# Designing a minibinder for flavodoxin

The target is bacterial flavodoxin: MKTIIIYGTTTGNTEDVAKLIGQEIEDSEVVDVSSFEFDTITDYDLILLGSATFGFGELQDEWEEKADALDLYDISKKRVGIFGTGDQVSYPDSFAGSLSHLYNKVVESEAKIVGKTSTEGYDFEESESVVDGKFVGLVIDEDNQAQLTNKRVSDWVKQIKEEIA

The starting binder is: DALAERHIELMNELRANRKDKDTIVELGEVNVKIAKKYGSVSGKDADEFLKDLYKEKDARKAFMLVLRFAAKAVAQGGIPKDHPIVKMFN

In silico complex, binder last:
């Protein structure tokens, strides 16, 4: 399964997560959203989109600039996973909200979303990235739960492979 | 550090009222001072940002301007990683 992992990061946390995901998927490329050639997106079977969270749940700025490119190419027959980072202690009422913005774009594209995850093990008040009681993708907190990151990534990749199978 | 403390206070005020344009503008001004302190913005770029911020009437758009300025400043790498302005980006 040919995989593209597209990340937007400012402080490096989301890049680190993207690289960990890429290590778990043999046929994958990891690319910064600022450098990704969106006209190649239809070459991939699995598309993983990741963003840092800005302020009170906003999309990372390079993603904000590039996200409309997702509308230009037909990904409706693709599988899309979403991942992102947040700080549940500092931003408990908008935790990891950046994923919601990517989620809305993917829903508009009619692609199949994979890798929605449980909110168990997190301690936050509210997140726009929770839909029907689940996170719309993988949520990583490098600021408060860094010791859980490797397992969360490995479990997520395994879940996606099972969902696609 | 007085600038770091003021940044935290303004972020807490915005948490309680995210559409407070005066607080957003002051946060932008404080973030310019932080970025200049660490050499993470040119005077020209700071002046351009502030001009755009003062002209913007919509609170959400004003806050996105503040976020974009701070993100560019943080990306320069001169600001300490534990500084509260860096904490705007998770």
């Amino acid at each position: 399964m040919k995989t593209i992992i597209i990340y937007g990061t400012t402080t490096g946390n989301t890049e680190d997560v993207a690289k960990l995901i890429g290590q778990e998927i043999e046929d994958s490329e990891v690319v910064d959203v600022s450098s990704f050639e969106f006209d190649t997106i239809t070459d991939y079977d699995l598309i993983l989109l990741g963003s840092a969270t800005f302020g009170f749940g906003e999309l990372q700025d390079e993603w904000e600039e590039k996200a409309d490119a997702l509308d230009l190419y037909d990904i409706s027959k693709k599988r899309v996973g979403i991942f992102g980072t947040g700080d549940q202690v500092s931003y408990p009422d908008s935790f990891a909200g950046s994923l919601s913005h990517l989620y809305n774009k993917v829903v508009e594209s009619e692609a199949k979303i994979v890798g929605k995850t449980s909110t168990e093990g997190y301690d936050f008040e509210e997140s726009e990235s929770v839909v029907d009681g689940k996170f719309v993708g993988l949520v990583i907190d490098e600021d408060n739960q860094a010791q859980l990151t490797n397992k969360r990534v490995s479990d997520w990749v395994k879940q996606i492979k099972e969902e696609i199978a | 550090d007085a600038l770091a403390e003021r940044h935290i206070e303004l972020m807490n005020e915005l948490r309680a009222n995210r559409k407070d344009k005066d607080t957003i503008v002051e946060l932008g001004e404080v973030n310019v001072k932080i970025a200049k302190k660490y050499g993470s913005v040119s005077g020209k770029d700071a002046d351009e940002f502030l001009k755009d911020l003062y002209k913007e009437k919509d609170a959400r758009k004003a806050f996105m301007l503040v976020l974009r300025f701070a993100a560019k400043a943080v990306a320069q790498g001169g600001i300490p990683k534990d500084h509260p302005i860096v904490k705007m980006f998770n």

Every structure and binding effect described here is computed rather than measured.

## The binder's tail and helix 4

Trial 1. Binder M88, in helix 5, makes a backbone-to-backbone hydrogen bond with target G55. Does swapping M to R at position 88 make predicted binding less effective?

Result: Yes, far less effective. No reliable binding arrangement emerges, so contacts cannot explain the loss. A long, charged side chain may be hard to accommodate here.

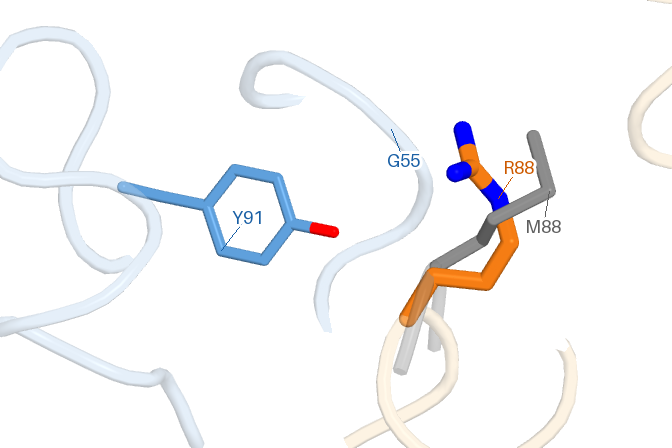
M to R at position 88, with the old side chain gray, the new one orange, and target G55 and Y91 blue. Only one of the repeated predictions is pictured each time, with dashes for its possible hydrogen bonds; the text goes by what most predictions agree on, which may be fewer bonds.

Trial 2. Binder L67, in helix 4, rests against target F54 and E58, while M88 bonds to target G55. How does L to N at position 67, with M to Q at position 88, stack up against the starting design?

Result: Far behind it in predicted binding, again without a dependable placement. Losing leucine's hydrophobic cover of target F54 is a plausible cause, but either swap could be responsible.

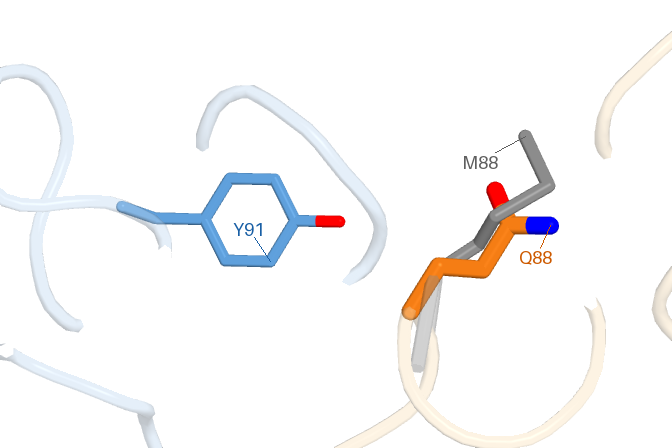
M to Q at position 88, with target Y91.

Trial 3. Binder M88 holds target G55 through its backbone. Where does M to S at position 88 belong: stronger predicted binder, weaker, or no change?

Result: Essentially no change, so the starting design remains the current lead. Serine keeps the backbone bond, while binder R60 gains a salt bridge to target E64 and binder L67 meets target G55. Methionine's side chain seems dispensable.

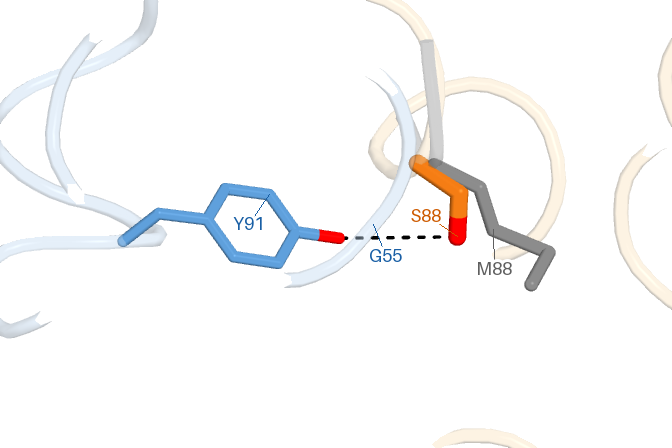
M to S at position 88, with target G55 and Y91.

Trial 4. The binder's terminal N90 hydrogen-bonds through its backbone to target T53 and T85, and touches target G86, D87 and Y91. Does N to Q at position 90 weaken predicted binding?

Result: No, it strengthens it, and this becomes the current lead. Q90 keeps those contacts, adds packing against target T53, and hydrogen-bonds to the backbone of target G55. The extra methylene probably brings the amide within reach.

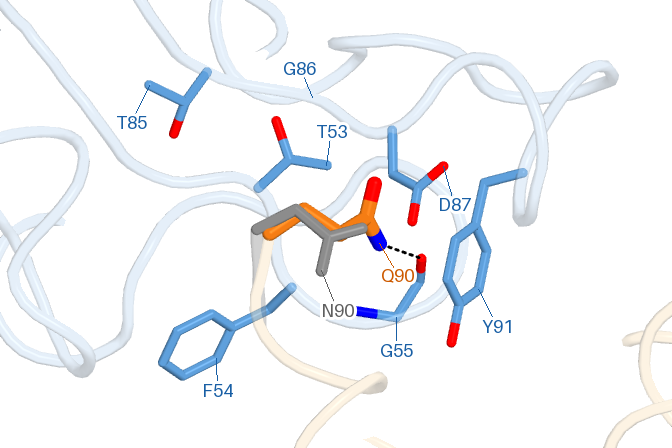
N to Q at position 90, with target T53, G55, D87 and Y91.

Trial 5. In the current lead, binder L67 lies against target F54. How does L to F at position 67 compare on predicted binding?

Result: It falls behind. The ring touches target F54 and G55, and binder Q90 gains a bond to the backbone of target D87, but binder K87 loses its backbone bond to target Y91. The added bulk may shift the tail.

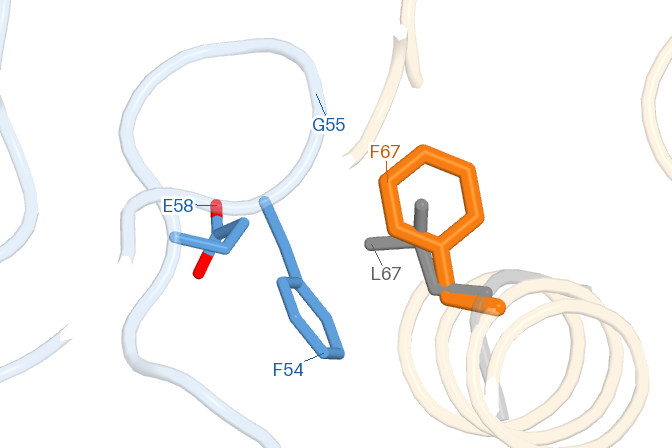
L to F at position 67, with target F54, G55 and E58.

Trial 6. Binder Q90 sits among target T53, G86, D87 and Y91, its amide bonded to target G55. Is Q to E at position 90 predicted to bind more strongly, more weakly, or the same?

Result: More weakly. E90 gains a bond to the backbone of target D87 but loses the one to target G55. Glutamate cannot donate a hydrogen bond as the amide can, and its charge probably suits the neighboring aspartate poorly.

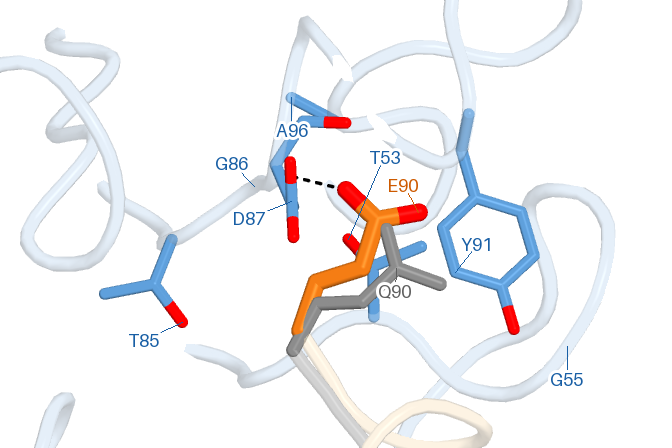
Q to E at position 90, with target T53, G55 and D87.

## The target's acidic residues

Trial 7. Binder R60, in helix 4, forms a salt bridge with target E58. Does R to Y at position 60 render the binder less effective?

Result: No, it is predicted to be about equally effective, and the current lead stays. Tyrosine only grazes target E58, suggesting that the salt bridge adds little.

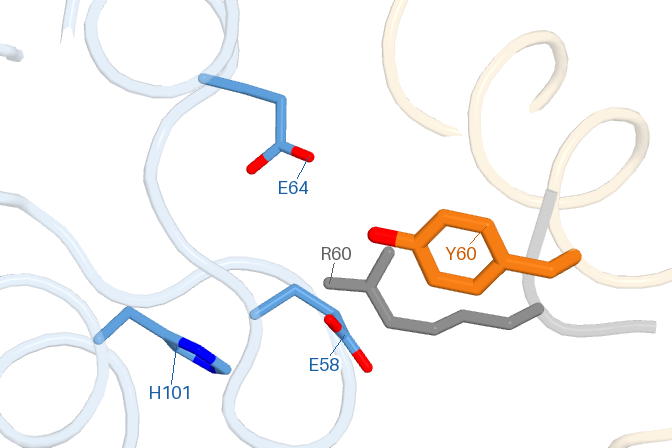
R to Y at position 60, with target E58, E64 and H101.

Trial 8. Binder R68, in helix 4, brushes target D61 and E65, while binder Q90 bonds to target G55. How does R to Y at position 68, with Q to K at position 90, fare against the current lead?

Result: It trails in predicted binding. Y68 settles against target D61 and E64, and K90 forms salt bridges with target D87 and D143 but loses the G55 bond. That loss may outweigh the new charge pairs, though neither swap is tested alone.

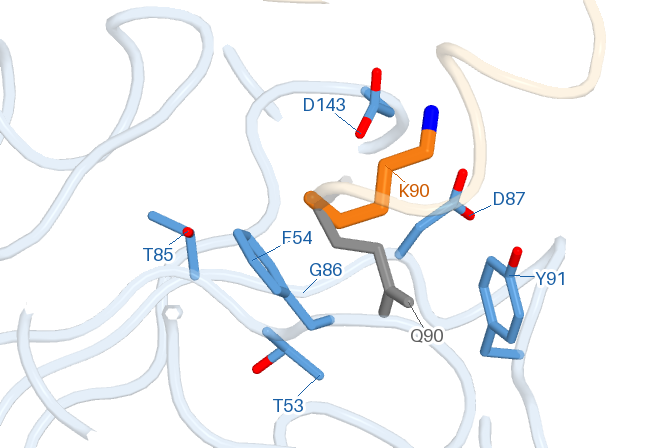
Q to K at position 90, with target T53, D87, Y91 and D143.

Trial 9. Binder R60 still pairs with target E58. Which bin fits R to N at position 60: stronger predicted binding, weaker, or no change?

Result: No appreciable change, and the swap is not kept. N60 has no lasting contact with the target. The salt bridge again looks expendable, perhaps because water competes for both charges.

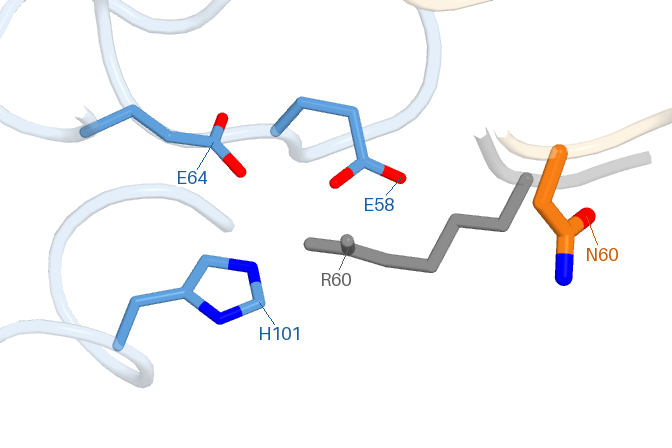
R to N at position 60, with target E58, E64 and H101.

Trial 10. Binder K55, in helix 3, has no consistent target contact, while binder Q90 bonds to target G55. Does K to E at position 55, with Q to E at position 90, reduce predicted binding?

Result: Yes, greatly. E90 again trades target G55 for D87, binder L67 meets target G55, and binder E55 stays unengaged. Contacts do not explain why the drop exceeds that of E90 alone, but extra negative charge may repel this acidic surface from a distance.

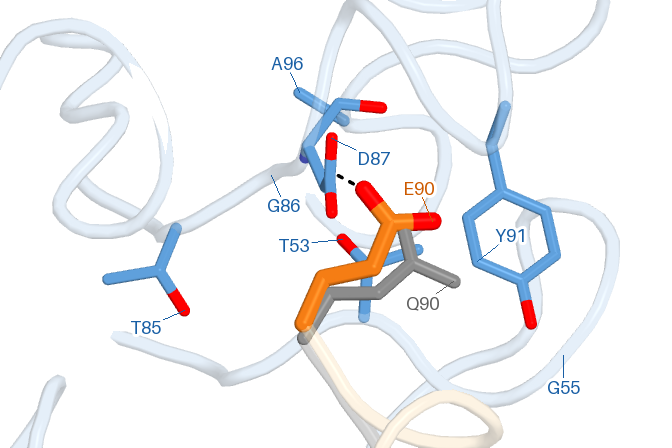
Q to E at position 90, with target G55, D87 and Y91.

Trial 11. Binder M64, in helix 4, only skims target E64, and binder M88 bonds to target G55. How does M to R at position 64, with M to L at position 88, stack up against the current lead?

Result: Ahead of it in predicted binding, and both swaps carry forward. R64 forms a salt bridge with target D61, bonds to the backbone of target L59 and lies against target E64. L88 keeps its predecessor's bond. Arginine seems suited to this acidic patch, although this trial alone cannot assign credit.

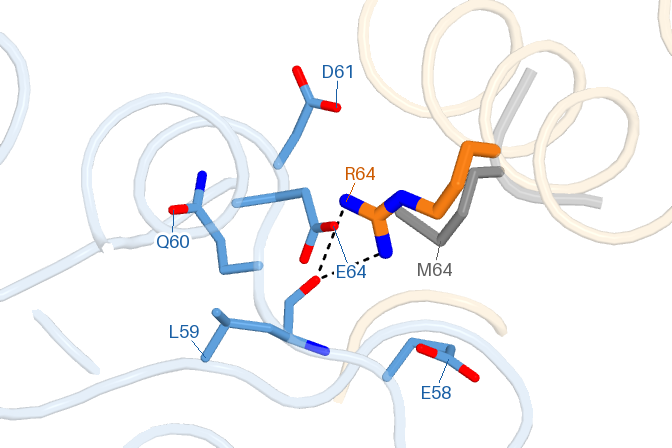
M to R at position 64, with target L59, D61 and E64.

Trial 12. Binder L88 shares a backbone bond with target G55. Does the reverse swap, L to M at position 88, leave predicted binding stronger, weaker, or unchanged?

Result: About unchanged, so L88 stays. The backbone bond persists. Since this variant has R64 without the leucine, it points to arginine as the source of the previous gain.

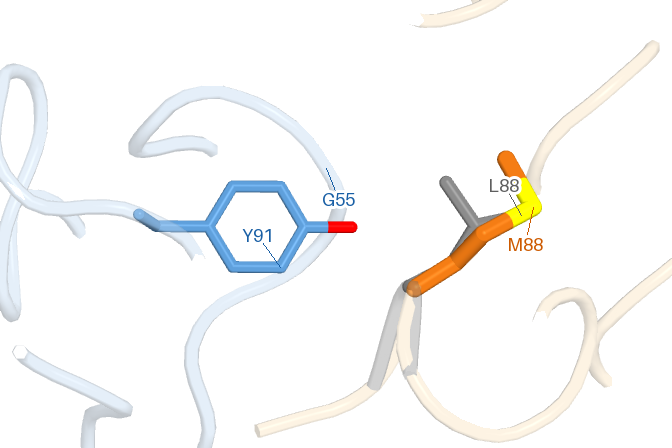
L to M at position 88, with target G55 and Y91.

## Around target F54

Trial 13. Binder L67 still leans on target F54. With binder R64 now present, does L to F at position 67 make predicted binding less effective?

Result: Yes, less effective. F67 touches target F54 and D61, and contacts rearrange elsewhere. Despite gains such as a salt bridge from binder R18 to target E58, binder L14 and F63 leave target F56, and R64 loses its bond to target L59. Again, the larger ring seems to disturb the fit.

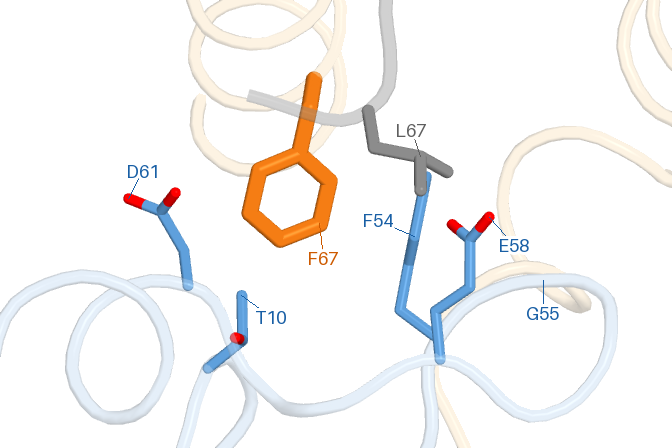
L to F at position 67, with target F54, G55 and D61.

Trial 14. Binder F89, in the tail, also contacts target F54. How does F to L at position 89 compare on predicted binding?

Result: It comes out ahead and becomes the current lead. L89 keeps that contact and binder L67 reaches target E58, while binder R68 and K87 lose their links to target D61 and Y91, respectively. The contacts offer no clear explanation, though a smaller hydrophobic side chain may fit more easily.

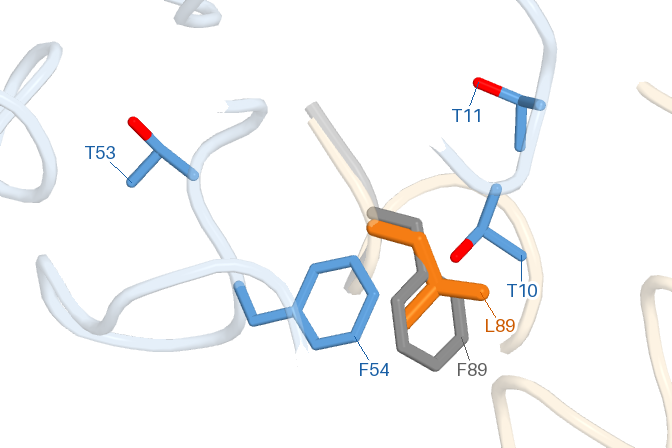
F to L at position 89, with target T10, T11, T53 and F54.

Trial 15. In the current lead's helix 4, R68 forms a salt bridge with target E65, while binder R60 and A75 lack stable target contacts. Are R to M at position 60, R to N at position 68 and A to V at position 75 together predicted to give stronger, weaker, or unchanged binding?

Result: Stronger, and all three are kept. M60, N68 and V75 only brush target E58, D61 and T10, respectively. Such light contacts do not explain the gain, and no single swap can claim it.

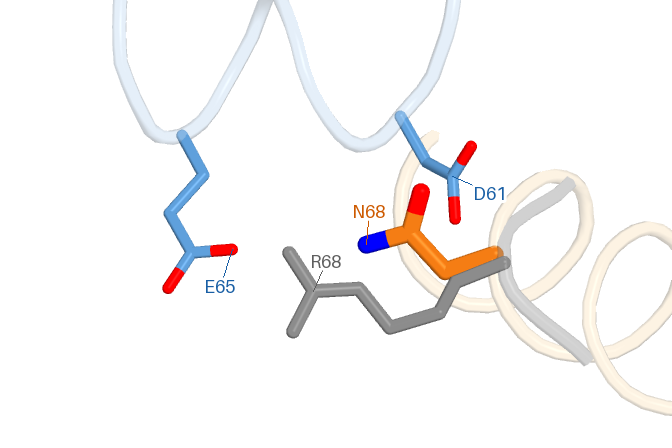
R to N at position 68, with target D61 and E65.

Trial 16. Binder A71, in helix 4, sits against target F54. Does A to K at position 71 weaken predicted binding?

Result: Yes, and the swap is dropped. Lysine touches target T10 and F54 and forms salt bridges with target D61 and E62. However, binder F63 leaves target G55, and binder Q90 loses its side-chain bond to target T53. The long side chain probably crowds a spot where alanine fits snugly.

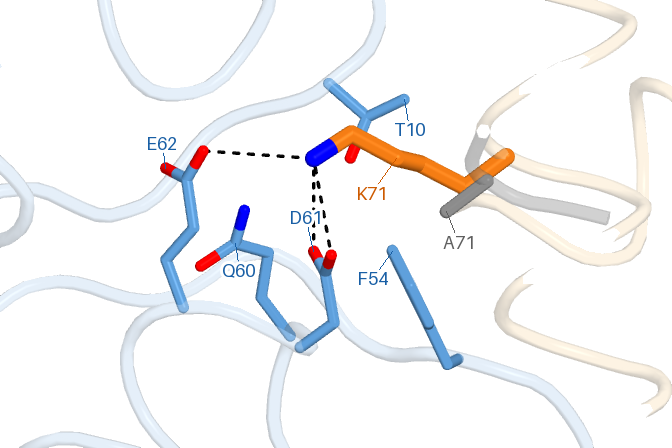
A to K at position 71, with target T10, F54, D61 and E62.

## The whole interface

The best design comes from trial 15 and is predicted to bind far better than the start: DALAERHIELMNELRANRKDKDTIVELGEVNVKIAKKYGSVSGKDADEFLKDLYKEKDAMKAFRLVLNFAAKAVVQGGIPKDHPIVKLLQ

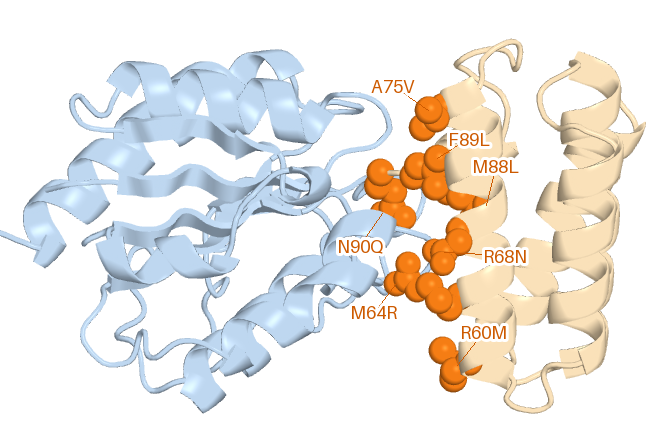
The final complex, with the target pale blue, the binder pale orange, and side chains that differ from the start as orange spheres.

The predictions favor a binder that wraps the target loop from T53 to F56. Binder M11, L14, R15, R18 and F63 surround target F56, with R15 also engaging target S90 and D93, although none of these binder positions is varied. Around target F54, modest hydrophobic side chains do best: leucine at binder positions 67 and 89, and alanine at 71.

For polar contacts, the predictions favor glutamine at binder position 90, reaching the backbone of target T53 and G55, and arginine at 64, facing the acidic patch around target D61 and E64. Binder position 88 bonds through its backbone and accepts methionine, leucine or serine. Position 60 is tolerant, and binder M60, N68 and V75 are supported only as a set.

The predictions disfavor phenylalanine at binder position 67, lysine at 71, arginine at 88 and glutamate at 90. Combined swaps also cast doubt on glutamate at 55, asparagine at 67 and lysine at 90. New salt bridges appear to be a poor trade when they loosen the binder's hold on the target loop.